Side-chain requirements of a minibinder against carbonic anhydrase

The chosen site on carbonic anhydrase posed a problem of mixed chemistry. Aliphatic side chains on helices and an adjoining loop lay close to a stretch crowded with acidic and basic residues, so a small helical binder had to cover nonpolar surface while accommodating charges of both signs. All structures and effects on binding described here came from computational prediction, and none was measured in the laboratory.

The target sequence was: MAHFPAGEHDLDSVLAANRAWAARVAAEDPNFFHELARGQHPKILWIGCSDSRVPPSEICDLHPGSLFVHRNIANVCPHSDTNLLSVVQYAVQELKVEHIVVAGHYGCGGVNAAMDPHQHNGAIDDWLMHVRDVYHAHRKQLAAVPHEVRANLLVEVNVAKSVLNLAHTSIVQSAWARGQKVVIHGWVYQLEDGILKDLGLRIDGLDKIDEEYRLCTAEE

The starting binder, of 66 residues, was: MSEEELERLEDEVDELYATSGISAVRERLKQMSDEELEAAYEVAKEFGGIFPDLVKLQIRETERRR

The predicted pose of the binder on its target:
């Protein structure tokens, strides 16, 4: 894996590394890029943090084409975010992914910033209000937790909130209503050892969500 | 469940979350009886946040097996 050279101004070394990588892949499998160009068939939608240390395909040891990917600061899934919903819709309706993974990570800068009153002067402050809402909703439990681990526990409940939000979307509910397999998972990546931790969340059907969130199909 | 038993359950869940996070709470819920899950839901409503949803997920998983 290449390191970014110090003092690189025109990124030519990155383009050279890309050519070397493509040559190695083609040498190992001469049909790889031709087959990839025919279309994508991922089974998994990954929704993760934009953090540069959490590259989905690399940490999962998966080749190009394996994951459909969305990334945003703090892996938040707001119910009405058109950017997120467009990705979810395409993954579920066109690609027919069978799994959606919300992947947070410990040491998340967005989660830490949401716990800190310091202003960042921009759209990121507004975006992080989603995480502050999660923090506020869990303030009793998080206030009882030692400061050094509090951020880690907020990372976990933030992932859980995003998982629940996805399950409540009309896109996912409609897929379940027509009998389509969609399983929503919550994972947390640990930067210091590279291990994905499964939070044990599994939402795979309309029967798993609260009746107050269920969208009824019209029956005639 | 008595009020004292509900307070003990609350303390147990609170400690599990604080020491071991959501995955430990999820594993504990899987071991609970129907009566214990109903008590856990009352505790979770006092916690707030996503905790009532976590308990409802387990209740509905148990209902699916029937």
């Amino acid at each position: 894996m290449a390191h970014f050279p110090a003092g690189e101004h025109d990124l030519d070394s990155v383009l050279a590394a890309n050519r070397a990588w493509a040559a190695r892949v083609a040498a190992e499998d001469p049909n790889f890029f031709h087959e990839l160009a025919r279309g994508q068939h991922p089974k998994i939608l990954w929704i993760g943090c934009s953090d540069s240390r959490v590259p989905p395909s690399e940490i999962c040891d998966l080749h190009p084409g394996s994951l459909f990917v969305h990334r945003n600061i703090a892996n938040v899934c707001p119910h009405s975010d058109t950017n997120l919903l467009s990705v979810v819709q395409y993954a579920v309706q066109e690609l027919k992914v069978e799994h959606i993974v919300v992947a947070g990570h410990y040491g998340c800068g967005g989660v830490n910033a949401a716990m800190d009153p310091h202003q960042h002067n921009g759209a990121i402050d507004d975006w992080l209000m989603h995480v502050r809402d999660v923090y506020h909703a869990h303030r009793k439990q998080l206030a009882a937790v030692p400061h050094e681990v509090r951020a880690n526990l907020l990372v976990e409940v933030n992932v859980a909130k995003s998982v629940l939000n996805l399950a409540h979307t009309s896109i996912v509910q409609s897929a379940w209503a027509r009998g389509q397999k969609v399983v929503i998972h919550g994972w947390v990546y640990q930067l210091e050892d590279g291990i994905l931790k499964d939070l044990g969340l599994r939402i795979d059907g309309l029967d798993k969500i609260d009746e107050e969130y269920r969208l009824c199909t019209a029956e005639e | 469940m008595s009020e004292e038993e509900l307070e003990r359950l609350e303390d147990e869940v609170d400690e599990l979350y604080a020491t071991s996070g959501i995955s430990a709470v999820r594993e504990r819920l899987k071991q609970m009886s129907d009566e214990e899950l109903e008590a856990a839901y009352e505790v979770a409503k006092e916690f707030g946040g996503i905790f009532p949803d976590l308990v409802k997920l387990q209740i509905r998983e148990t209902e699916r097996r029937r």

In the starting model, binder residues Y17, I22 and I50 gathered around the target's V157, while the binder's fourth helix ran on toward the charged stretch from target D204 to R214. Each mutant was built on the current lead, initially this design, and compared with it.

Binding after I22Q and R26Q was predicted to be far worse than that of the current lead. In the binder's second helix, I22 had packed against target E156, V157 and L199. Glutamine kept the backbone hydrogen bond and packing with E156 but lost both aliphatic partners. Q26 gave up the arginine's hydrogen bond to the backbone of target G200 and only grazed that loop. Placing an amide on a nonpolar patch was a plausible cause, although the two substitutions were not separated.

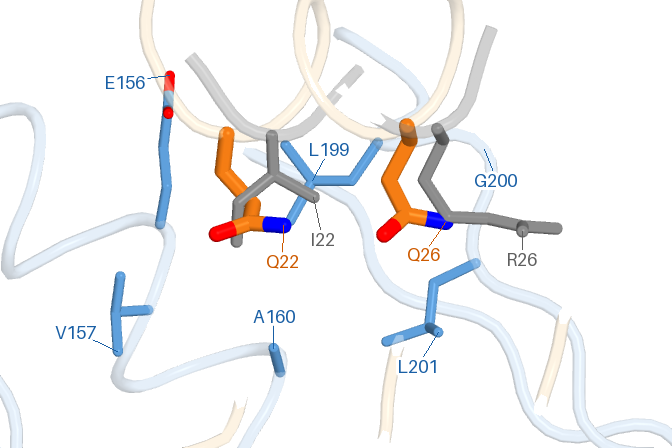
I22Q and R26Q near target E156, V157, L199 and G200, with old side chains in gray, new ones in orange and target residues in blue. Throughout, dashed lines are the polar contacts of just the one model drawn; only those that persist from model to model count as bonds in the text.

In silico, the affinity of the S23K mutant was on par with the current lead. Serine had rested against target L199, whereas lysine merely brushed K197, D198 and L199, forming no salt bridge. Binder Y17 lost its hold on target L153, but new backbone hydrogen bonds to target Q141 may have compensated. The substitution was not kept.

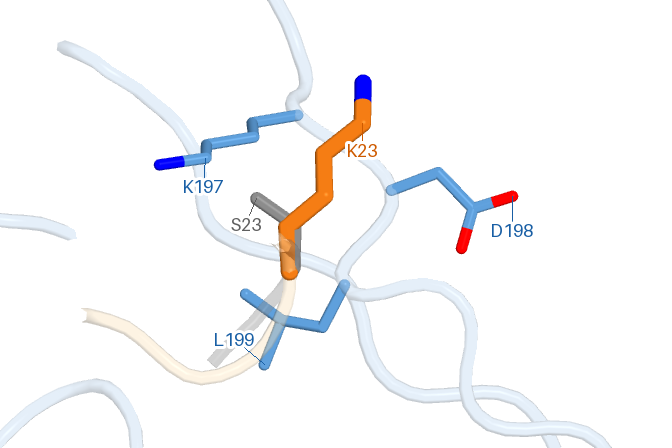
S23K beside target K197, D198 and L199.

In the R26M mutant, predicted recognition of the target was better. The hydrogen bond to the target's G200 backbone was replaced by packing against L201. Methionine is flexible and nonpolar, so it probably covered this leucine without the cost of drawing a charged group out of water. This mutant became the current lead.

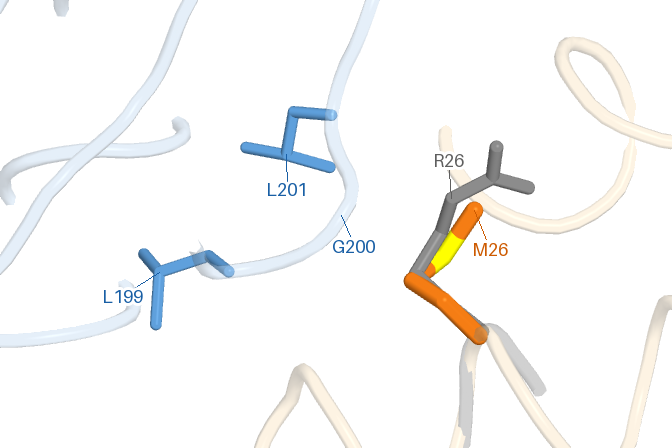
R26M beside target L199, G200 and L201.

Modelled binding after F47Y and L57N was worse than that of the current lead. Tyrosine in the binder's third helix lay against target Q141, as phenylalanine had. In the fourth helix, L57 had packed on target I203 and K208, but asparagine instead touched L201 and hydrogen-bonded to the R202 backbone. That bond may have been a poor exchange for the leucine's packing, though a cost from the tyrosine could not be excluded.

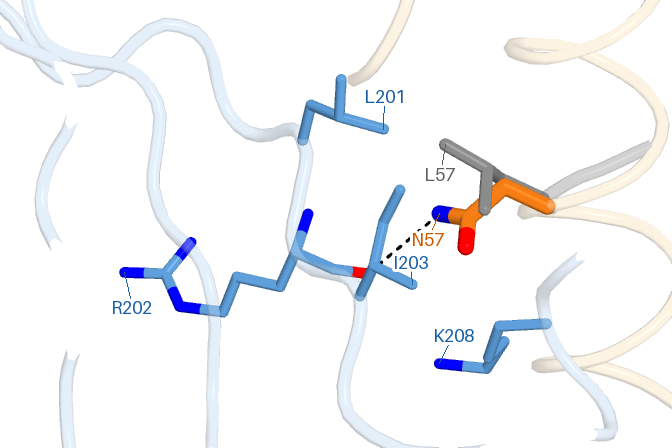
L57N among target L201, R202, I203 and K208.

With Y17F and F47M, computed affinity improved over the current lead. In the first helix, F17 retained the tyrosine's packing on target Q141, L142, L153 and V157, losing only the hydrogen bond to the L153 backbone. M47 still met Q141, and binder K56 gained a salt bridge to target E211. A ring without a hydroxyl may have suited these largely aliphatic surroundings, but neither substitution could be credited alone. Both were carried forward in the new lead.

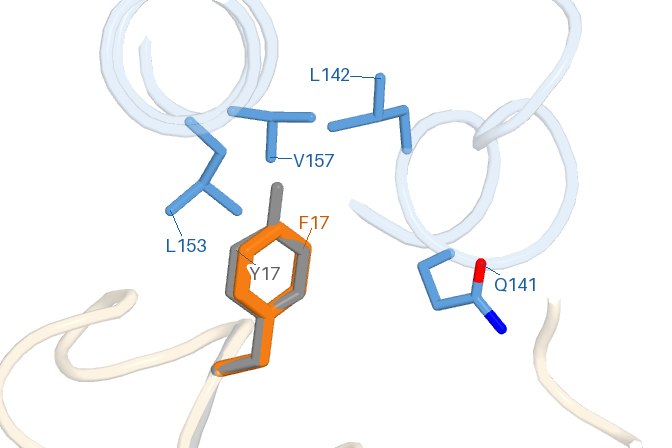
Y17F among target Q141, L142, L153 and V157.

In the mutant carrying F17I and R60S, recognition was predicted to be poorer. Of the residues contacted by the ring, the smaller isoleucine reached only target L153. In the fourth helix, serine preserved the arginine's hydrogen bond to the target's D207 backbone and its packing on K208, but lost the salt bridge to E211. Binder K56 also lost its bridges to target D210 and E211. Reduced coverage of the nonpolar patch was one likely contributor.

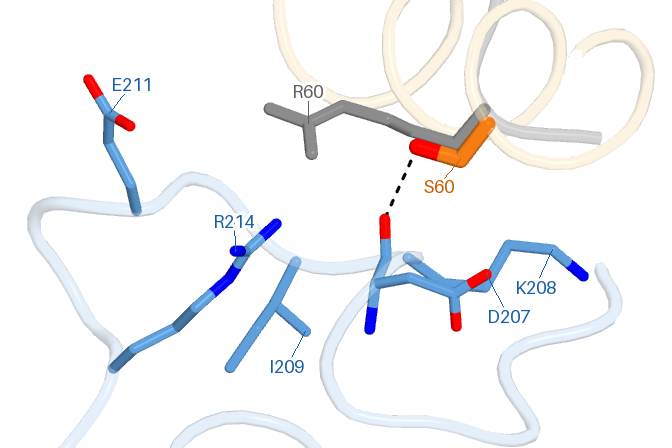
R60S near target D207, K208 and E211.

Binding after R60A alone was predicted to match that of the current lead, which was retained. Alanine still packed on target D207 and K208, although the backbone hydrogen bond disappeared, as did the bridges from binder positions 56 and 60 to target E211. Those interactions may have been worth little, or their loss offset by removing a positive charge near target R214. This tolerance pointed to F17I as the likelier liability in the preceding mutant.

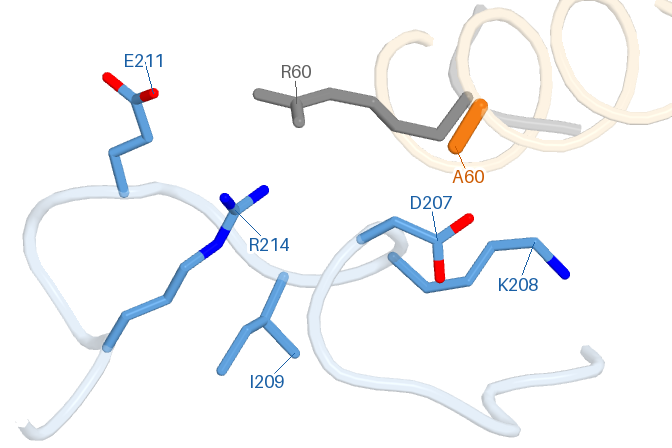
R60A near target D207, K208, E211 and R214.

In silico, the affinity of the mutant combining V25I and I50V was level with the current lead. Binder position 25 made no consistent target contact with either side chain. At the start of the fourth helix, V50 kept the isoleucine's backbone hydrogen bond to target H138 and its packing on H138, V157, K161 and L164, and also touched A160. The shorter branched residue evidently sufficed, but neither substitution was adopted.

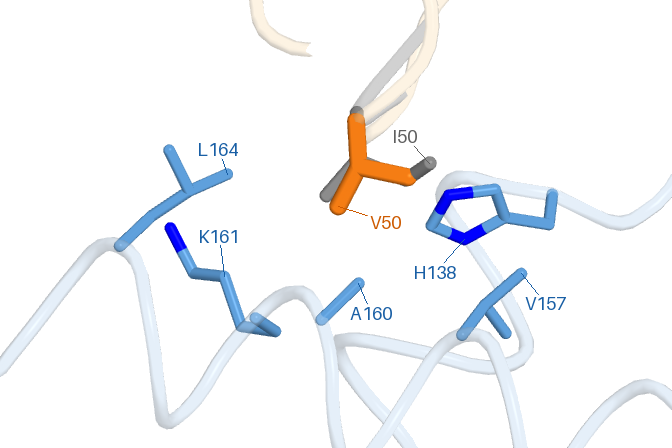
I50V among target H138, V157, A160, K161 and L164.

In the E61D mutant, modelled recognition was intact, and the lead was unchanged. Aspartate, like glutamate, packed against target K208 and formed a salt bridge with it. The long, flexible lysine could presumably reach a carboxylate at either distance.

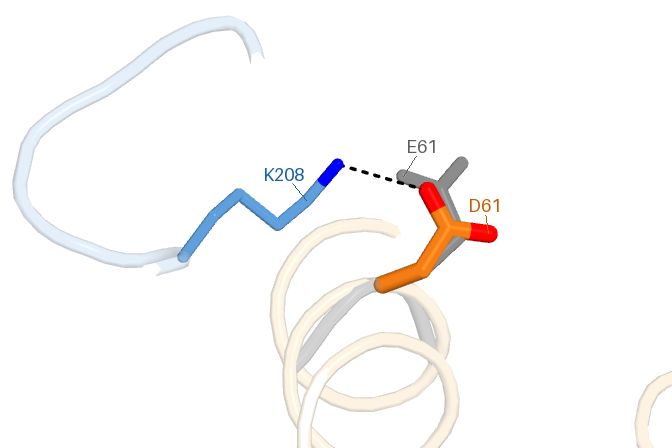
E61D beside target K208.

Predicted binding after I50R and R60Y was worse than that of the current lead. R50 kept the backbone hydrogen bond to target H138, but lost V157 and brought a positive charge close to K161. Y60 lay on target D207, K208 and I209 without the arginine's polar bonds, and binder K56 lost both salt bridges. Repulsion at position 50 was a reasonable explanation, though this pair alone could not establish it.

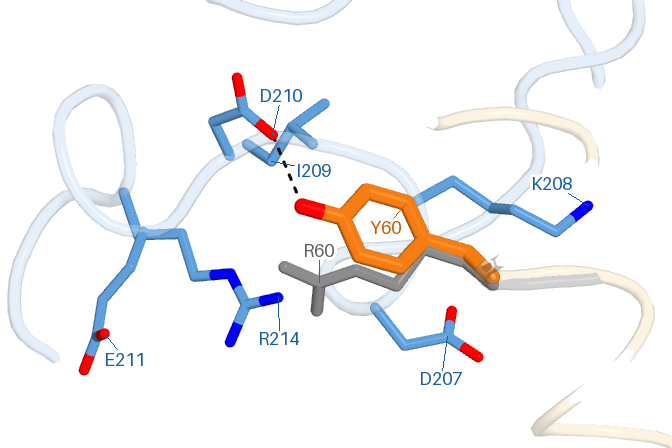
R60Y near target D207, K208, I209 and E211.

Computed affinity with I50Q and D53N was comparable to the current lead, and the pair was set aside. Q50 lost target V157 and L164 but contacted H138, A160 and K161, with the backbone hydrogen bond preserved. N53 stayed on target L164 and removed a negative charge near D210, which may have masked a packing penalty. Since glutamine was accepted here, charge or size seemed a likelier fault of R50 than polarity itself.

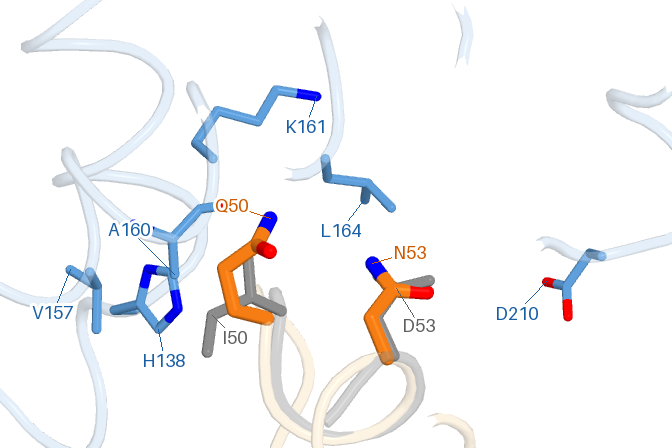
I50Q and D53N near target H138, K161, L164 and D210.

In the mutant bearing F51Y and E61Q, predicted recognition was far poorer. F51, in the fourth helix, had packed against target H138 and Q141, whereas tyrosine held only Q141. Q61 still touched target K208 but, being neutral, formed no salt bridge. Binder M47 also left target Q141, and K56 lost its bridge to D210. Both ends of the fourth helix thus appeared to loosen, and the damage could not be assigned to either substitution.

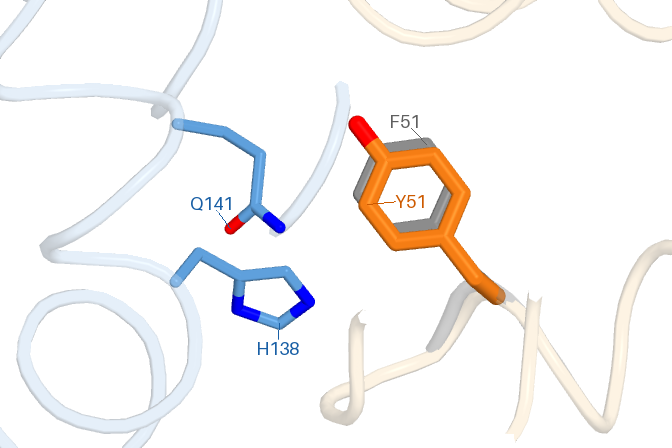
F51Y beside target H138 and Q141.

Binding after K56R was predicted to be on par with that of the current lead, which stayed in place. Lysine had bridged target D210 and E211, while arginine packed on D210 and bridged it alone. Binder R60 also lost its bridge to E211, again suggesting that this glutamate contributed little.

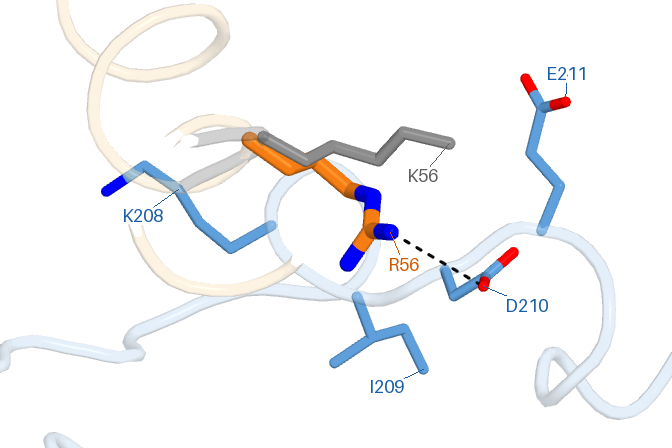
K56R near target D210 and E211.

In silico, I50V together with K56R left affinity about equal to the current lead. V50 added target A160 to the isoleucine's contacts, and R56 paired with D210 but not E211. Each behaved as before, with no sign of cooperation, and the pair was not kept.

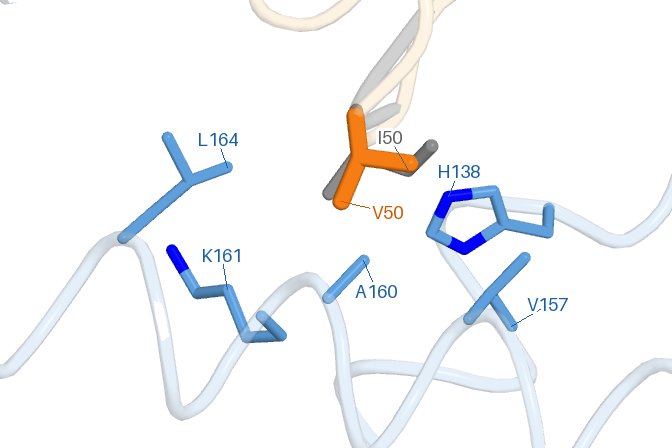
I50V near target H138, V157, A160 and L164.

In the single I50V mutant, computed recognition was likewise intact. Valine reproduced the isoleucine's contacts and added target A160, indicating that its earlier partners had not been hiding an appreciable gain or loss. The lead retained isoleucine.

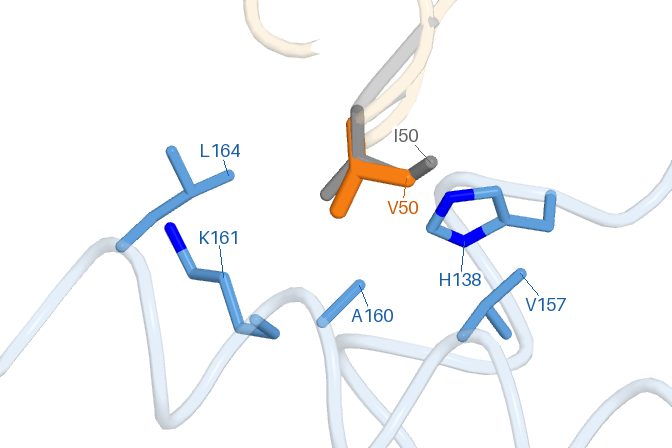
I50V with target H138, V157, A160, K161 and L164.

Modelled binding after R60Y alone was similar to that of the current lead, and the substitution was not adopted. Tyrosine exchanged the hydrogen bond to target D207 and the bridge to E211 for packing along D207, K208, I209 and D210. Its tolerance implicated I50R in the decline of the earlier double mutant.

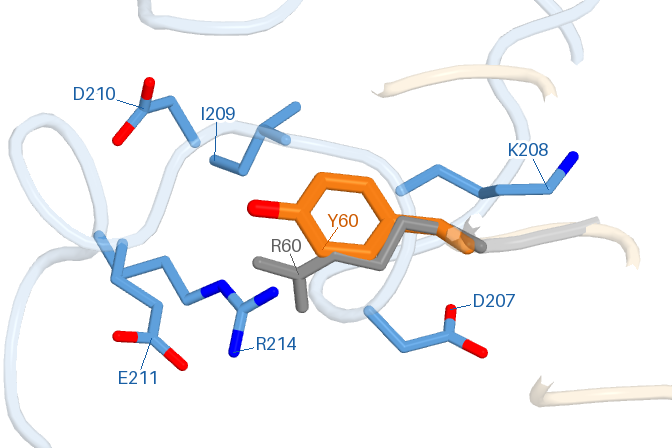
R60Y along target D207, K208, I209 and D210.

The best design overall therefore carried Y17F, R26M and F47M. It had a confidently modelled interface and was predicted to bind far better than the starting design.

Its sequence was: MSEEELERLEDEVDELFATSGISAVMERLKQMSDEELEAAYEVAKEMGGIFPDLVKLQIRETERRR

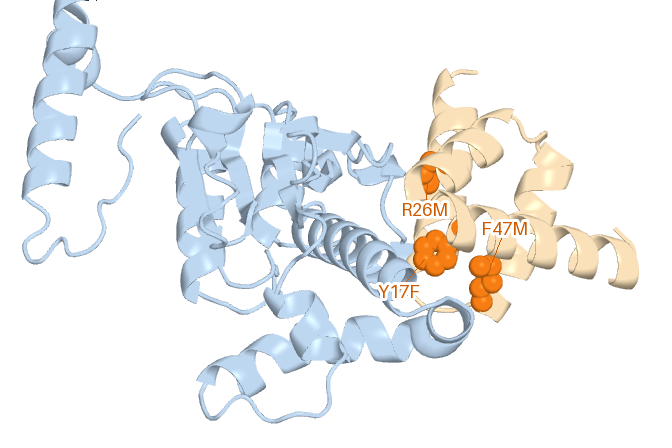
The final complex, with the target in pale blue, the binder in pale orange and side chains that differ from the start as orange spheres.

Taken together, the predictions favored nonpolar coverage of the target's aliphatic surface. The clearest case was methionine at binder position 26, against target L201. The best design also placed F17 on target L142, L153 and V157, I22 on V157 and L199, M47 on Q141, F51 on H138 and Q141, and L57 on I203. Mutants with a smaller residue at 17, an amide at 22 or 57, or tyrosine at 51 were predicted to bind less well, though each carried a second substitution. Position 50 accepted isoleucine or valine, and glutamine alongside D53N, but arginine near target K161 appeared best avoided.

Along the charged stretch, the predictions were consistent with keeping a base at binder position 56 for target D210 and an acid at 61 for target K208, with latitude in side-chain length at both. Position 60 tolerated arginine, alanine or tyrosine, and bridges to target E211 appeared dispensable.